The starting design is a nanobody that lays its third binding loop, CDR3, across a largely hydrophobic helix and a neighbouring strand of its target, a STAS/SEC14 domain-containing protein. Nothing here has been made or measured; every structure and outcome is computed.

Target: MIALIEGLPPGTLGFRAHGQVTAEDYENIVVPDVEAAFALNRKLRLLYVTADDFTGFDPGAMWDDAKLSLRHFSGWDRVALVTDVVWLRGTAMAFSFAIPAQFRLFHGADIEEATRWITAP

Starting nanobody, numbered sequentially rather than by an antibody scheme: QVQLQESGGGLVQAGGSLRLSCAASGRTSNLYTMGWFRQAPGKEREFVAAVLWSSGITYYADSVKGRFTISRDNAKNTVFLQMNSLKPEDTAVYYCAGPVVIPRRGSLELRSYWGKGTQVTVSS

A model of the two together, with the target as the first chain:
Amino acid sequence: MIALIEGLPPGTLGFRAHGQVTAEDYENIVVPDVEAAFALNRKLRLLYVTADDFTGFDPGAMWDDAKLSLRHFSGWDRVALVTDVVWLRGTAMAFSFAIPAQFRLFHGADIEEATRWITAP
Amino acid sequence: QVQLQESGGGLVQAGGSLRLSCAASGRTSNLYTMGWFRQAPGKEREFVAAVLWSSGITYYADSVKGRFTISRDNAKNTVFLQMNSLKPEDTAVYYCAGPVVIPRRGSLELRSYWGKGTQVTVSS
Repeated sequence: MIALIEGLPPGTLGFRAHGQVTAEDYENIVVPDVEAAFALNRKLRLLYVTADDFTGFDPGAMWDDAKLSLRHFSGWDRVALVTDVVWLRGTAMAFSFAIPAQFRLFHGADIEEATRWITAP
Repeated sequence: QVQLQESGGGLVQAGGSLRLSCAASGRTSNLYTMGWFRQAPGKEREFVAAVLWSSGITYYADSVKGRFTISRDNAKNTVFLQMNSLKPEDTAVYYCAGPVVIPRRGSLELRSYWGKGTQVTVSS
């Protein structure tokens, strides 16, 4: 399940992942929101946060996330991933080259610093 | 610092094969994945294939699946791309890439290193 993070400036998107994230979550929530934002902005910033009840991605959701990132390979300015989930942190370190943005990985306790960094000029 | 050096590009006829190599040198302990991207003239750089360094698990773009094979030699810090059944649309500069992790206060910076690229030209 994916929820939008409200209150971010134009060109900055935020998503909070709850429970199991499905391919439908990406197709119905993430992809439309990202594509609409790229229609208005040449570059986007992304804040992605896992909630305490986050359990994982189904395989379809992981591939949909990768395809969306690669479709807009040069369109990312900053990406902040906020998570304490060990395997997700490892996945991010392994696949960060697919995103030529400034990419930072934060623990959950550092969400305020992540938000400051993603919104800073 | 990590340096990536591609080799094995060239001119080949359609239906032919090429094998690209990418050697990693320098501080390679933080390389978790290596992969290939390509860029044709006038197009965006696109993903081709990747391999997880420790597990050997591979990922492929749909356009190359079944024709290209990525592999690794951990002892030599080298990744290979075997390209079979080449088509004129595979003509591009092929880039090797890998992620690197840099500690920061309160975060980790995830950065990519890229090779200079090697030209692959497939004639019809």

The binder's Leu108 and Leu110 form backbone hydrogen bonds with the strand at target Leu105 and Phe103. Its Tyr32, Thr33 and Pro99 cover the helix around target Met93, Ala94 and Phe97, while its framework meets target Phe73. Every replacement is made in the binder, and this design is the first running best.

Problem: What's the likely effect of phenylalanine in place of Ser107, which rests against target Arg104 and Phe106?

Solution: Likely a large loss in binding. The variant has no reliable pose, so contacts cannot explain why.

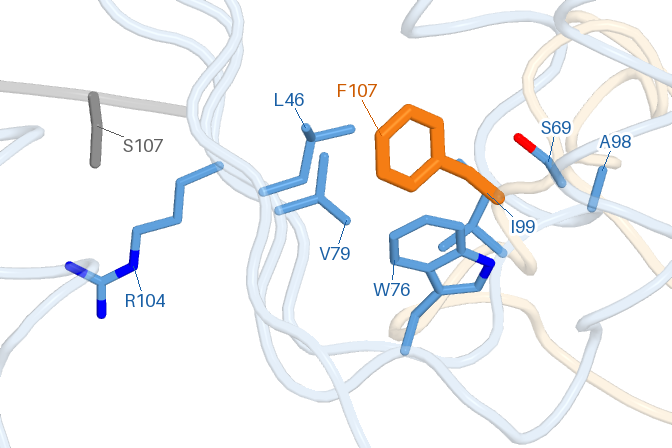
Phenylalanine in place of Ser107, overlaid on the earlier pose near target Trp76 and Arg104, with the old side chain gray, the new orange and target residues blue. Here and below, any dashes link polar atoms that lie close in one sampled model; the text counts only contacts that most of the models share.

Problem: Binder Gly106 grazes target Phe106, Asp110 and Glu113. With alanine in its place, where does the variant stand against the running best?

Solution: Far behind in predicted binding. One added methyl group leaves the docking uncertain, for no evident reason.

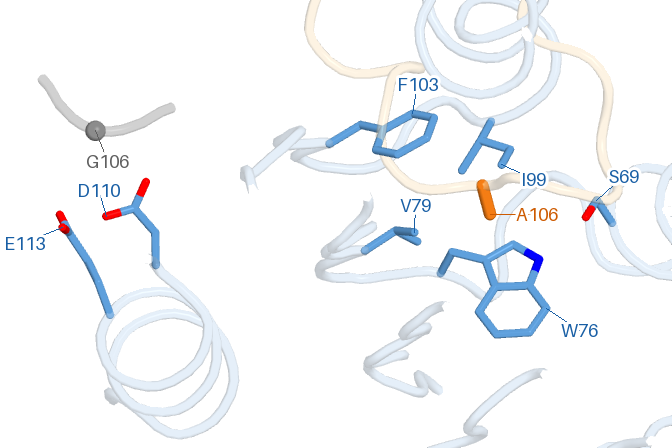
Alanine in place of Gly106, overlaid on the earlier pose near target Asp110 and Glu113.

Problem: Binder Arg111 only brushes target Ser96. Does proline in its place improve binding, or is it a liability?

Solution: It's a severe predicted liability, with no dependable pose. Proline may distort the backbone beside the binder's strand-pairing Leu110.

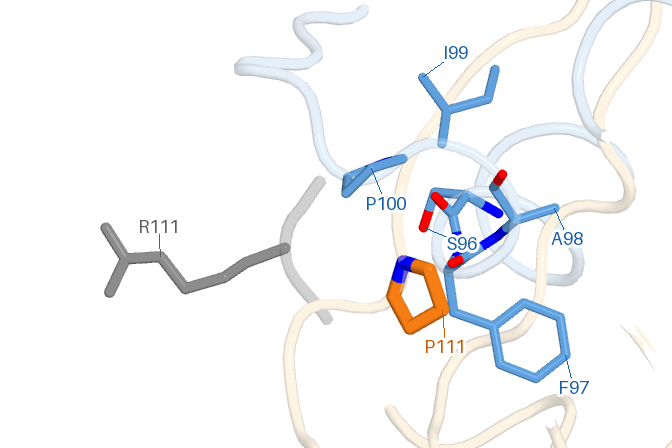
Proline in place of Arg111, overlaid on the earlier pose near target Ser96 and Phe97.

Problem: Does the binder lose affinity with proline in place of Tyr32, which lies on target Met93 and Ala94?

Solution: Yes, predicted affinity falls, and the placement becomes uncertain. Losing the aromatic ring and constraining the loop could both contribute.

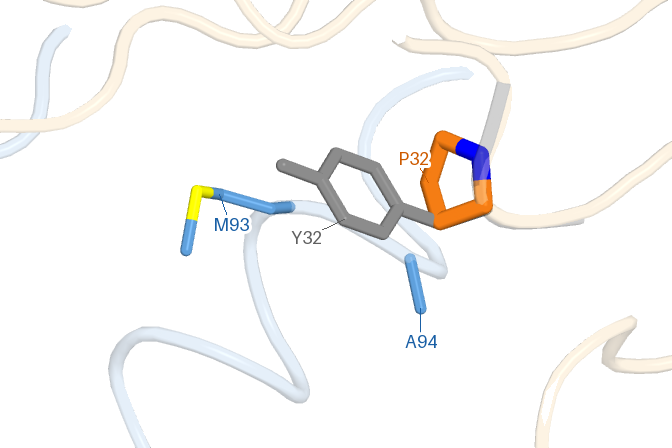
Proline in place of Tyr32, overlaid on the earlier pose near target Met93 and Ala94.

Problem: Binder Leu108 meets target Leu105 through both packing and a backbone bond. Would tyrosine in its place make a stronger or weaker binder?

Solution: Much weaker, as modelled. No trustworthy pose emerges; the larger ring may fit less easily than leucine.

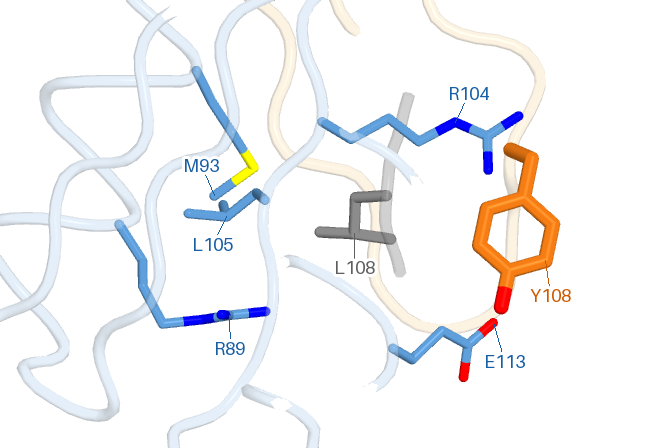
Tyrosine in place of Leu108, overlaid on the earlier pose near target Met93 and Leu105.

Problem: How does affinity respond to alanine in place of Ser107, the neighbour of target Arg104 and Phe106?

Solution: Computed affinity drops sharply. Serine's hydroxyl may matter in this version of the loop, but there is no settled pose to confirm it.

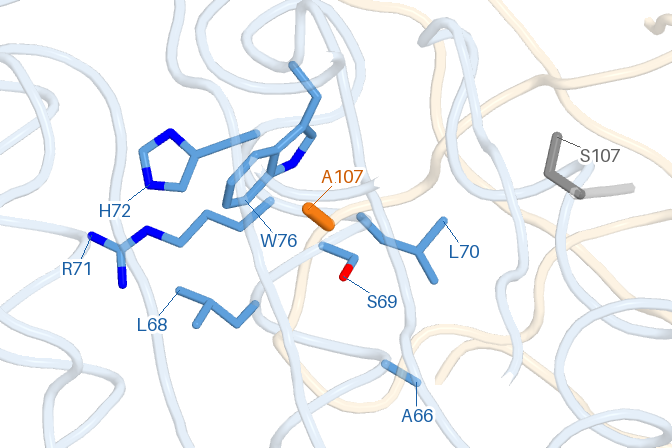
Alanine in place of Ser107, overlaid on the earlier pose near target Ser69 and Leu70.

Problem: Binder Pro99 touches target Met93, Ala94 and Phe97, while binder Leu110 nestles among target Ala92, Met93, Ser96 and Phe103. What's the likely effect of isoleucine in place of Pro99 plus tyrosine in place of Leu110?

Solution: Likely a large loss in binding. The pose is unresolved, and neither replacement can be blamed alone.

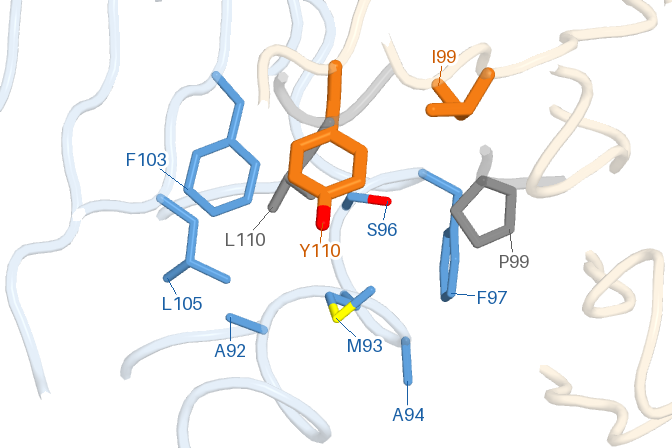
Isoleucine in place of Pro99 and tyrosine in place of Leu110, with target Met93, Phe97 and Phe103.

Problem: Where does a variant stand with just threonine in place of Pro99, over target Met93, Ala94 and Phe97?

Solution: Ahead in predicted binding, so it becomes the running best. Threonine lies against target Phe97 and hydrogen bonds to that residue's backbone and to target Ser96. These bonds, or a freer backbone, may outweigh losses elsewhere, including a hydrogen bond from binder Glu44 to target Ser74.

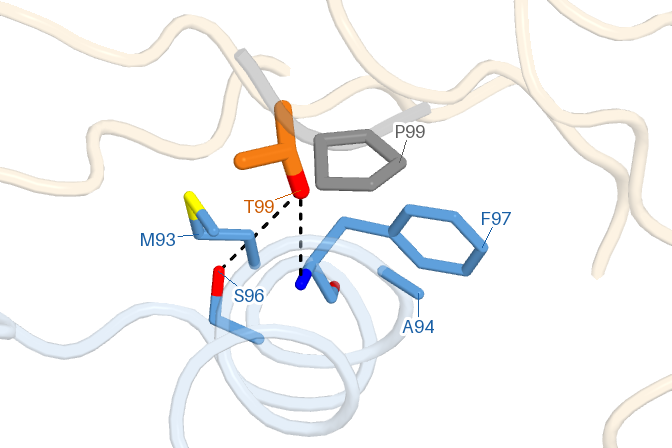
Threonine in place of Pro99, with target Ser96 and Phe97.

Problem: Binder Leu52 now touches target Ala94, and binder Leu108 still pairs with target Leu105. Does arginine in place of Leu52, with tyrosine in place of Leu108, help or hinder?

Solution: The pair is a predicted liability. Tyrosine keeps the backbone bond but shifts its packing to target Met93, while arginine hardly reaches target Ala94. Either lost leucine contact could be responsible.

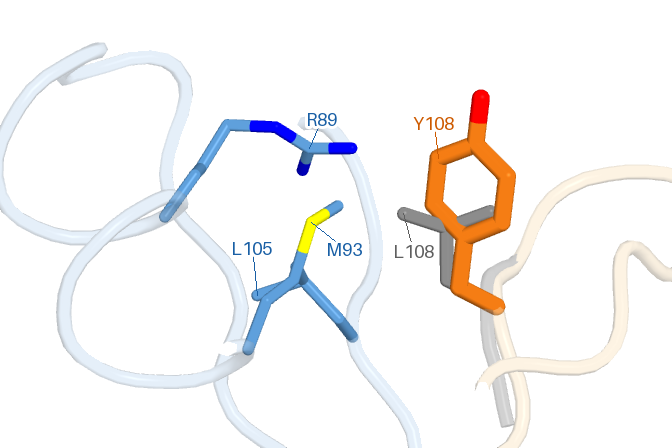
Tyrosine in place of Leu108, with target Arg89, Met93 and Leu105.

Problem: Is affinity lost with arginine in place of Gly106, which skims target Leu105, Phe106, Asp110 and Glu113?

Solution: No, predicted affinity rises, and arginine joins the running best. It lies against target Asp110 and Glu113, forming a salt bridge with the former. Both the added contact and the complementary charge plausibly suit this acidic patch.

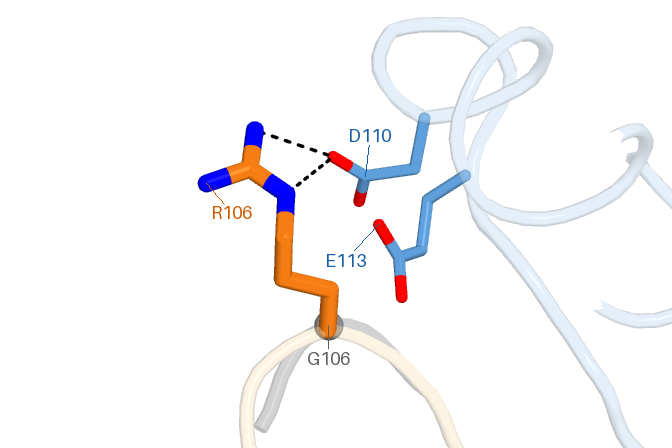
Arginine in place of Gly106, with target Asp110 and Glu113.

Problem: Would arginine in place of Ser107, currently against target Phe106, make the binder stronger or weaker?

Solution: Neither; predicted binding is comparable, so serine stays. Arginine touches target Arg104 and Phe106 and forms a salt bridge with target Glu113, while binder Glu109 gains one with target Arg104. Repulsion between the new arginine and target Arg104 may offset these gains.

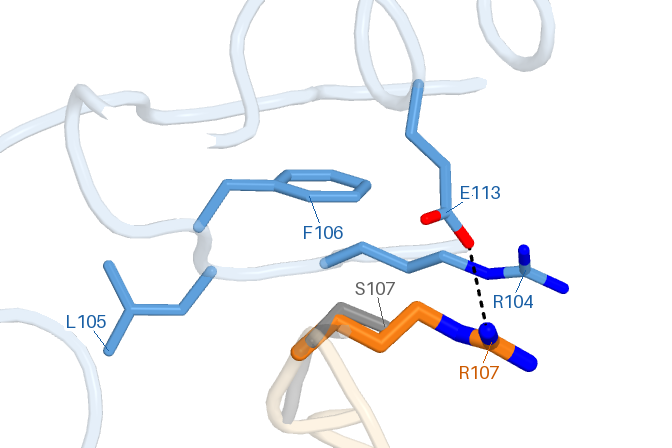
Arginine in place of Ser107, with target Arg104, Phe106 and Glu113.

Problem: What happens to affinity with tryptophan in place of Gly35, which scarcely reaches target Phe97?

Solution: Computed affinity decreases. Tryptophan contacts target Phe95 and Phe97, but binder Thr33 loses its contact with the latter. The bulky ring probably crowds a surface that is already well covered.

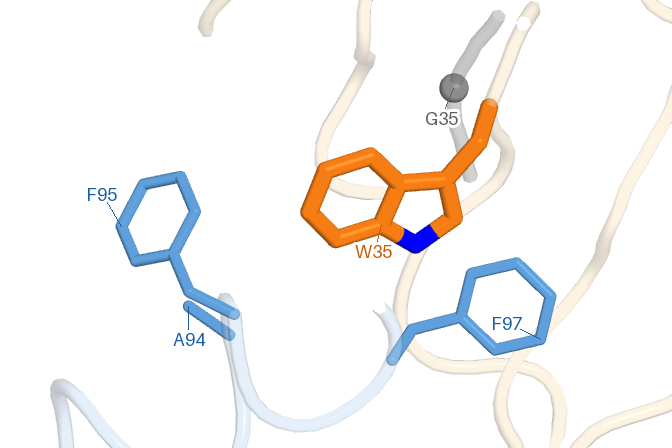
Tryptophan in place of Gly35, with target Phe95 and Phe97.

Problem: What's the likely effect of methionine in place of Leu110, which sits among target Ala92, Met93, Ser96, Phe103 and Leu105?

Solution: Likely no real change, and leucine stays. Methionine keeps the same neighbours and the backbone bond to target Phe103, suggesting that either hydrophobic chain fills this pocket.

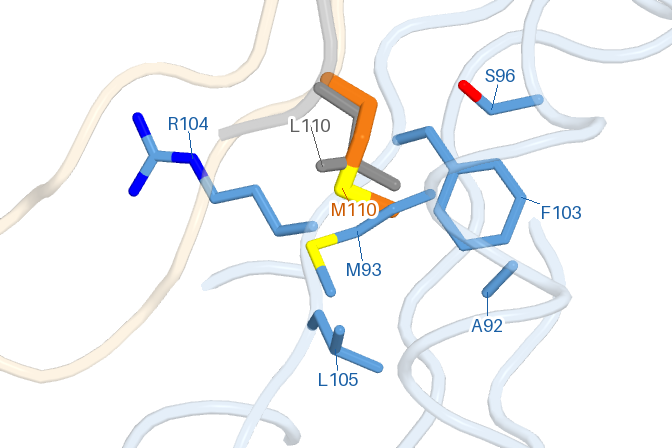
Methionine in place of Leu110, with target Met93, Phe103 and Leu105.

Problem: Binder Thr99 hydrogen bonds to the backbone of target Phe97, and binder Ser107 touches target Phe106. Where does a variant stand with valine in place of Thr99 and phenylalanine in place of Ser107?

Solution: Far ahead in predicted binding, and both enter the running best. Valine rests on target Phe97, and phenylalanine spans target Arg104 and Phe106. Binder Trp114 also reaches target Phe97, and binder Glu44 meets target Arg71. Broader nonpolar packing is a plausible cause. The same phenylalanine fares badly in the starting design, so its surroundings appear to matter.

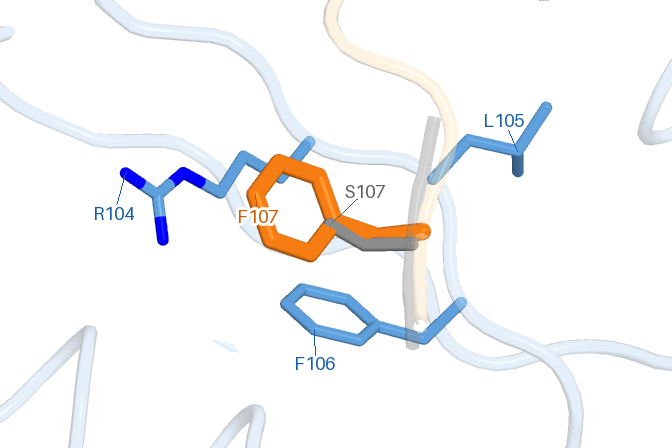
Phenylalanine in place of Ser107, with target Arg104 and Phe106.

Problem: Binder Arg106 forms a salt bridge with target Asp110. Is proline in its place an improvement or a liability?

Solution: Neither; it's predicted to be neutral, and arginine stays. Proline contacts target Asp110 and Glu113 without any charge, which suggests the salt bridge is dispensable.

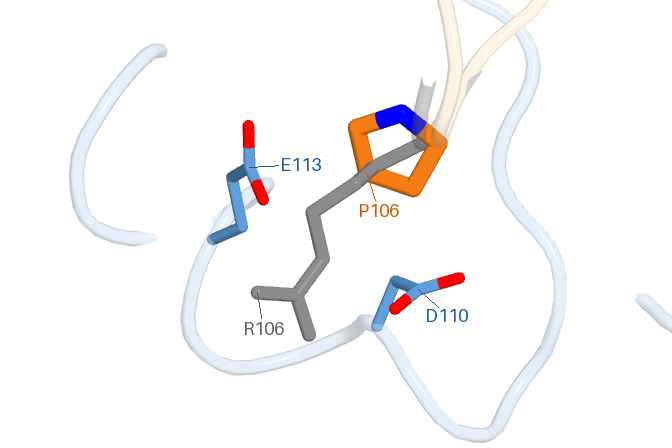
Proline in place of Arg106, with target Asp110 and Glu113.

Problem: Does the binder lose affinity with serine back in place of Phe107, which covers target Arg104 and Phe106?

Solution: Yes, modelled affinity falls. Serine touches only target Phe106, and the recently gained contacts of binder Glu44 and Trp114 disappear. Because binder Val99 is unchanged, this isolates a contribution from the ring, which perhaps helps seat the whole nanobody.

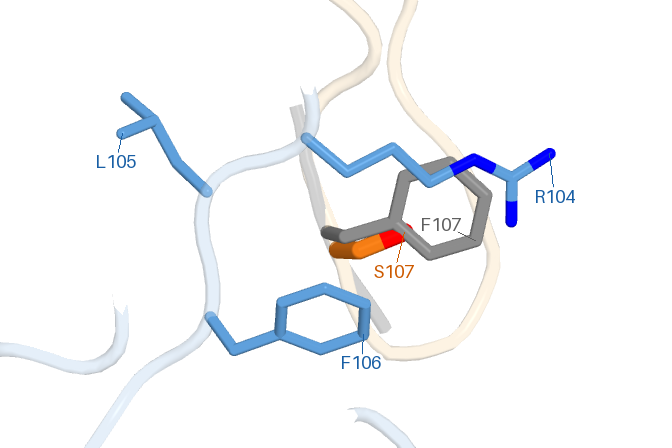
Serine in place of Phe107, with target Arg104 and Phe106.

Problem: Binder Tyr32 covers target Met93 and Ala94, and binder Leu52 also meets that alanine. Would isoleucine in place of Tyr32 plus histidine in place of Leu52 bind more strongly or more weakly?

Solution: Much more weakly, by prediction. Isoleucine keeps only target Met93, histidine finds no lasting contact, and binder Thr33 loses a hydrogen bond to the backbone of target Met93. Thinner coverage of the helix is the likely cause, though each replacement's share is unknown.

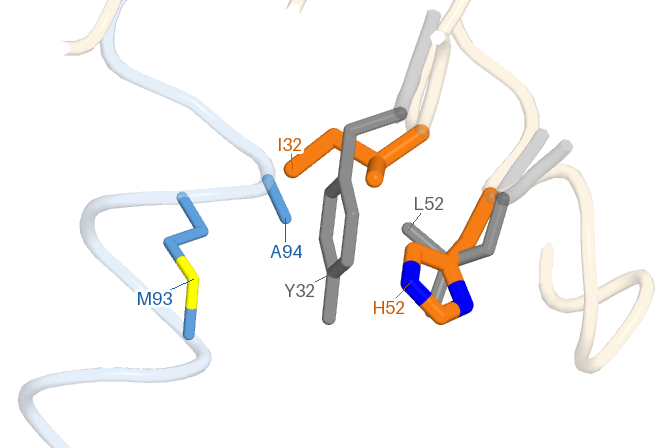
Isoleucine in place of Tyr32 and histidine in place of Leu52, with target Met93 and Ala94.

The best design overall carries valine in place of Pro99, arginine in place of Gly106 and phenylalanine in place of Ser107. Its interface is modelled with confidence, and its predicted binding is far better than the starting design's.

Final sequence: QVQLQESGGGLVQAGGSLRLSCAASGRTSNLYTMGWFRQAPGKEREFVAAVLWSSGITYYADSVKGRFTISRDNAKNTVFLQMNSLKPEDTAVYYCAGVVVIPRRRFLELRSYWGKGTQVTVSS

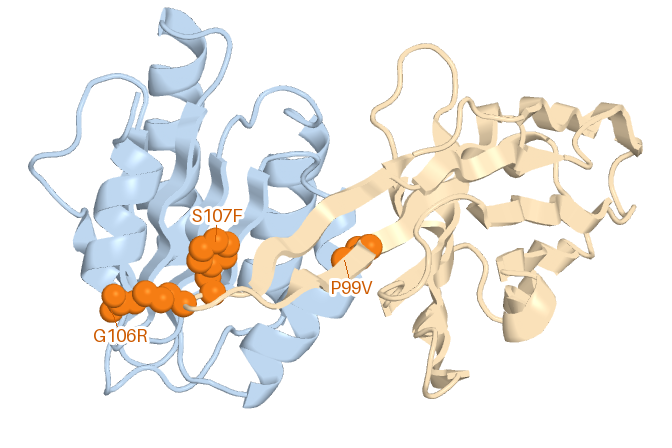
The final complex, with the target pale blue, the binder pale orange and side chains that differ from the start as orange spheres.

The predictions favor a binder that pairs with the target's strand while covering its hydrophobic helix. Along the strand, that means leucine at binder position 108 and leucine or methionine at 110, with backbone bonds to target Leu105 and Phe103. Along the helix, it means keeping binder Tyr32, Thr33 and Leu52, with a small branched residue at 99, valine in the best design, against target Phe97. The binder's framework aromatics Phe37 and Trp114 close around that same ring.

At binder position 106, the predictions favor a side chain that reaches target Asp110, and proline serves about as well as arginine. At 107 they favor phenylalanine over target Arg104 and Phe106, a benefit seen only with binder Val99 and Arg106 present. They disfavor proline at binder positions 32 and 111, tryptophan at 35 and tyrosine at 108, as well as alanine at 106 or 107 in the starting loop.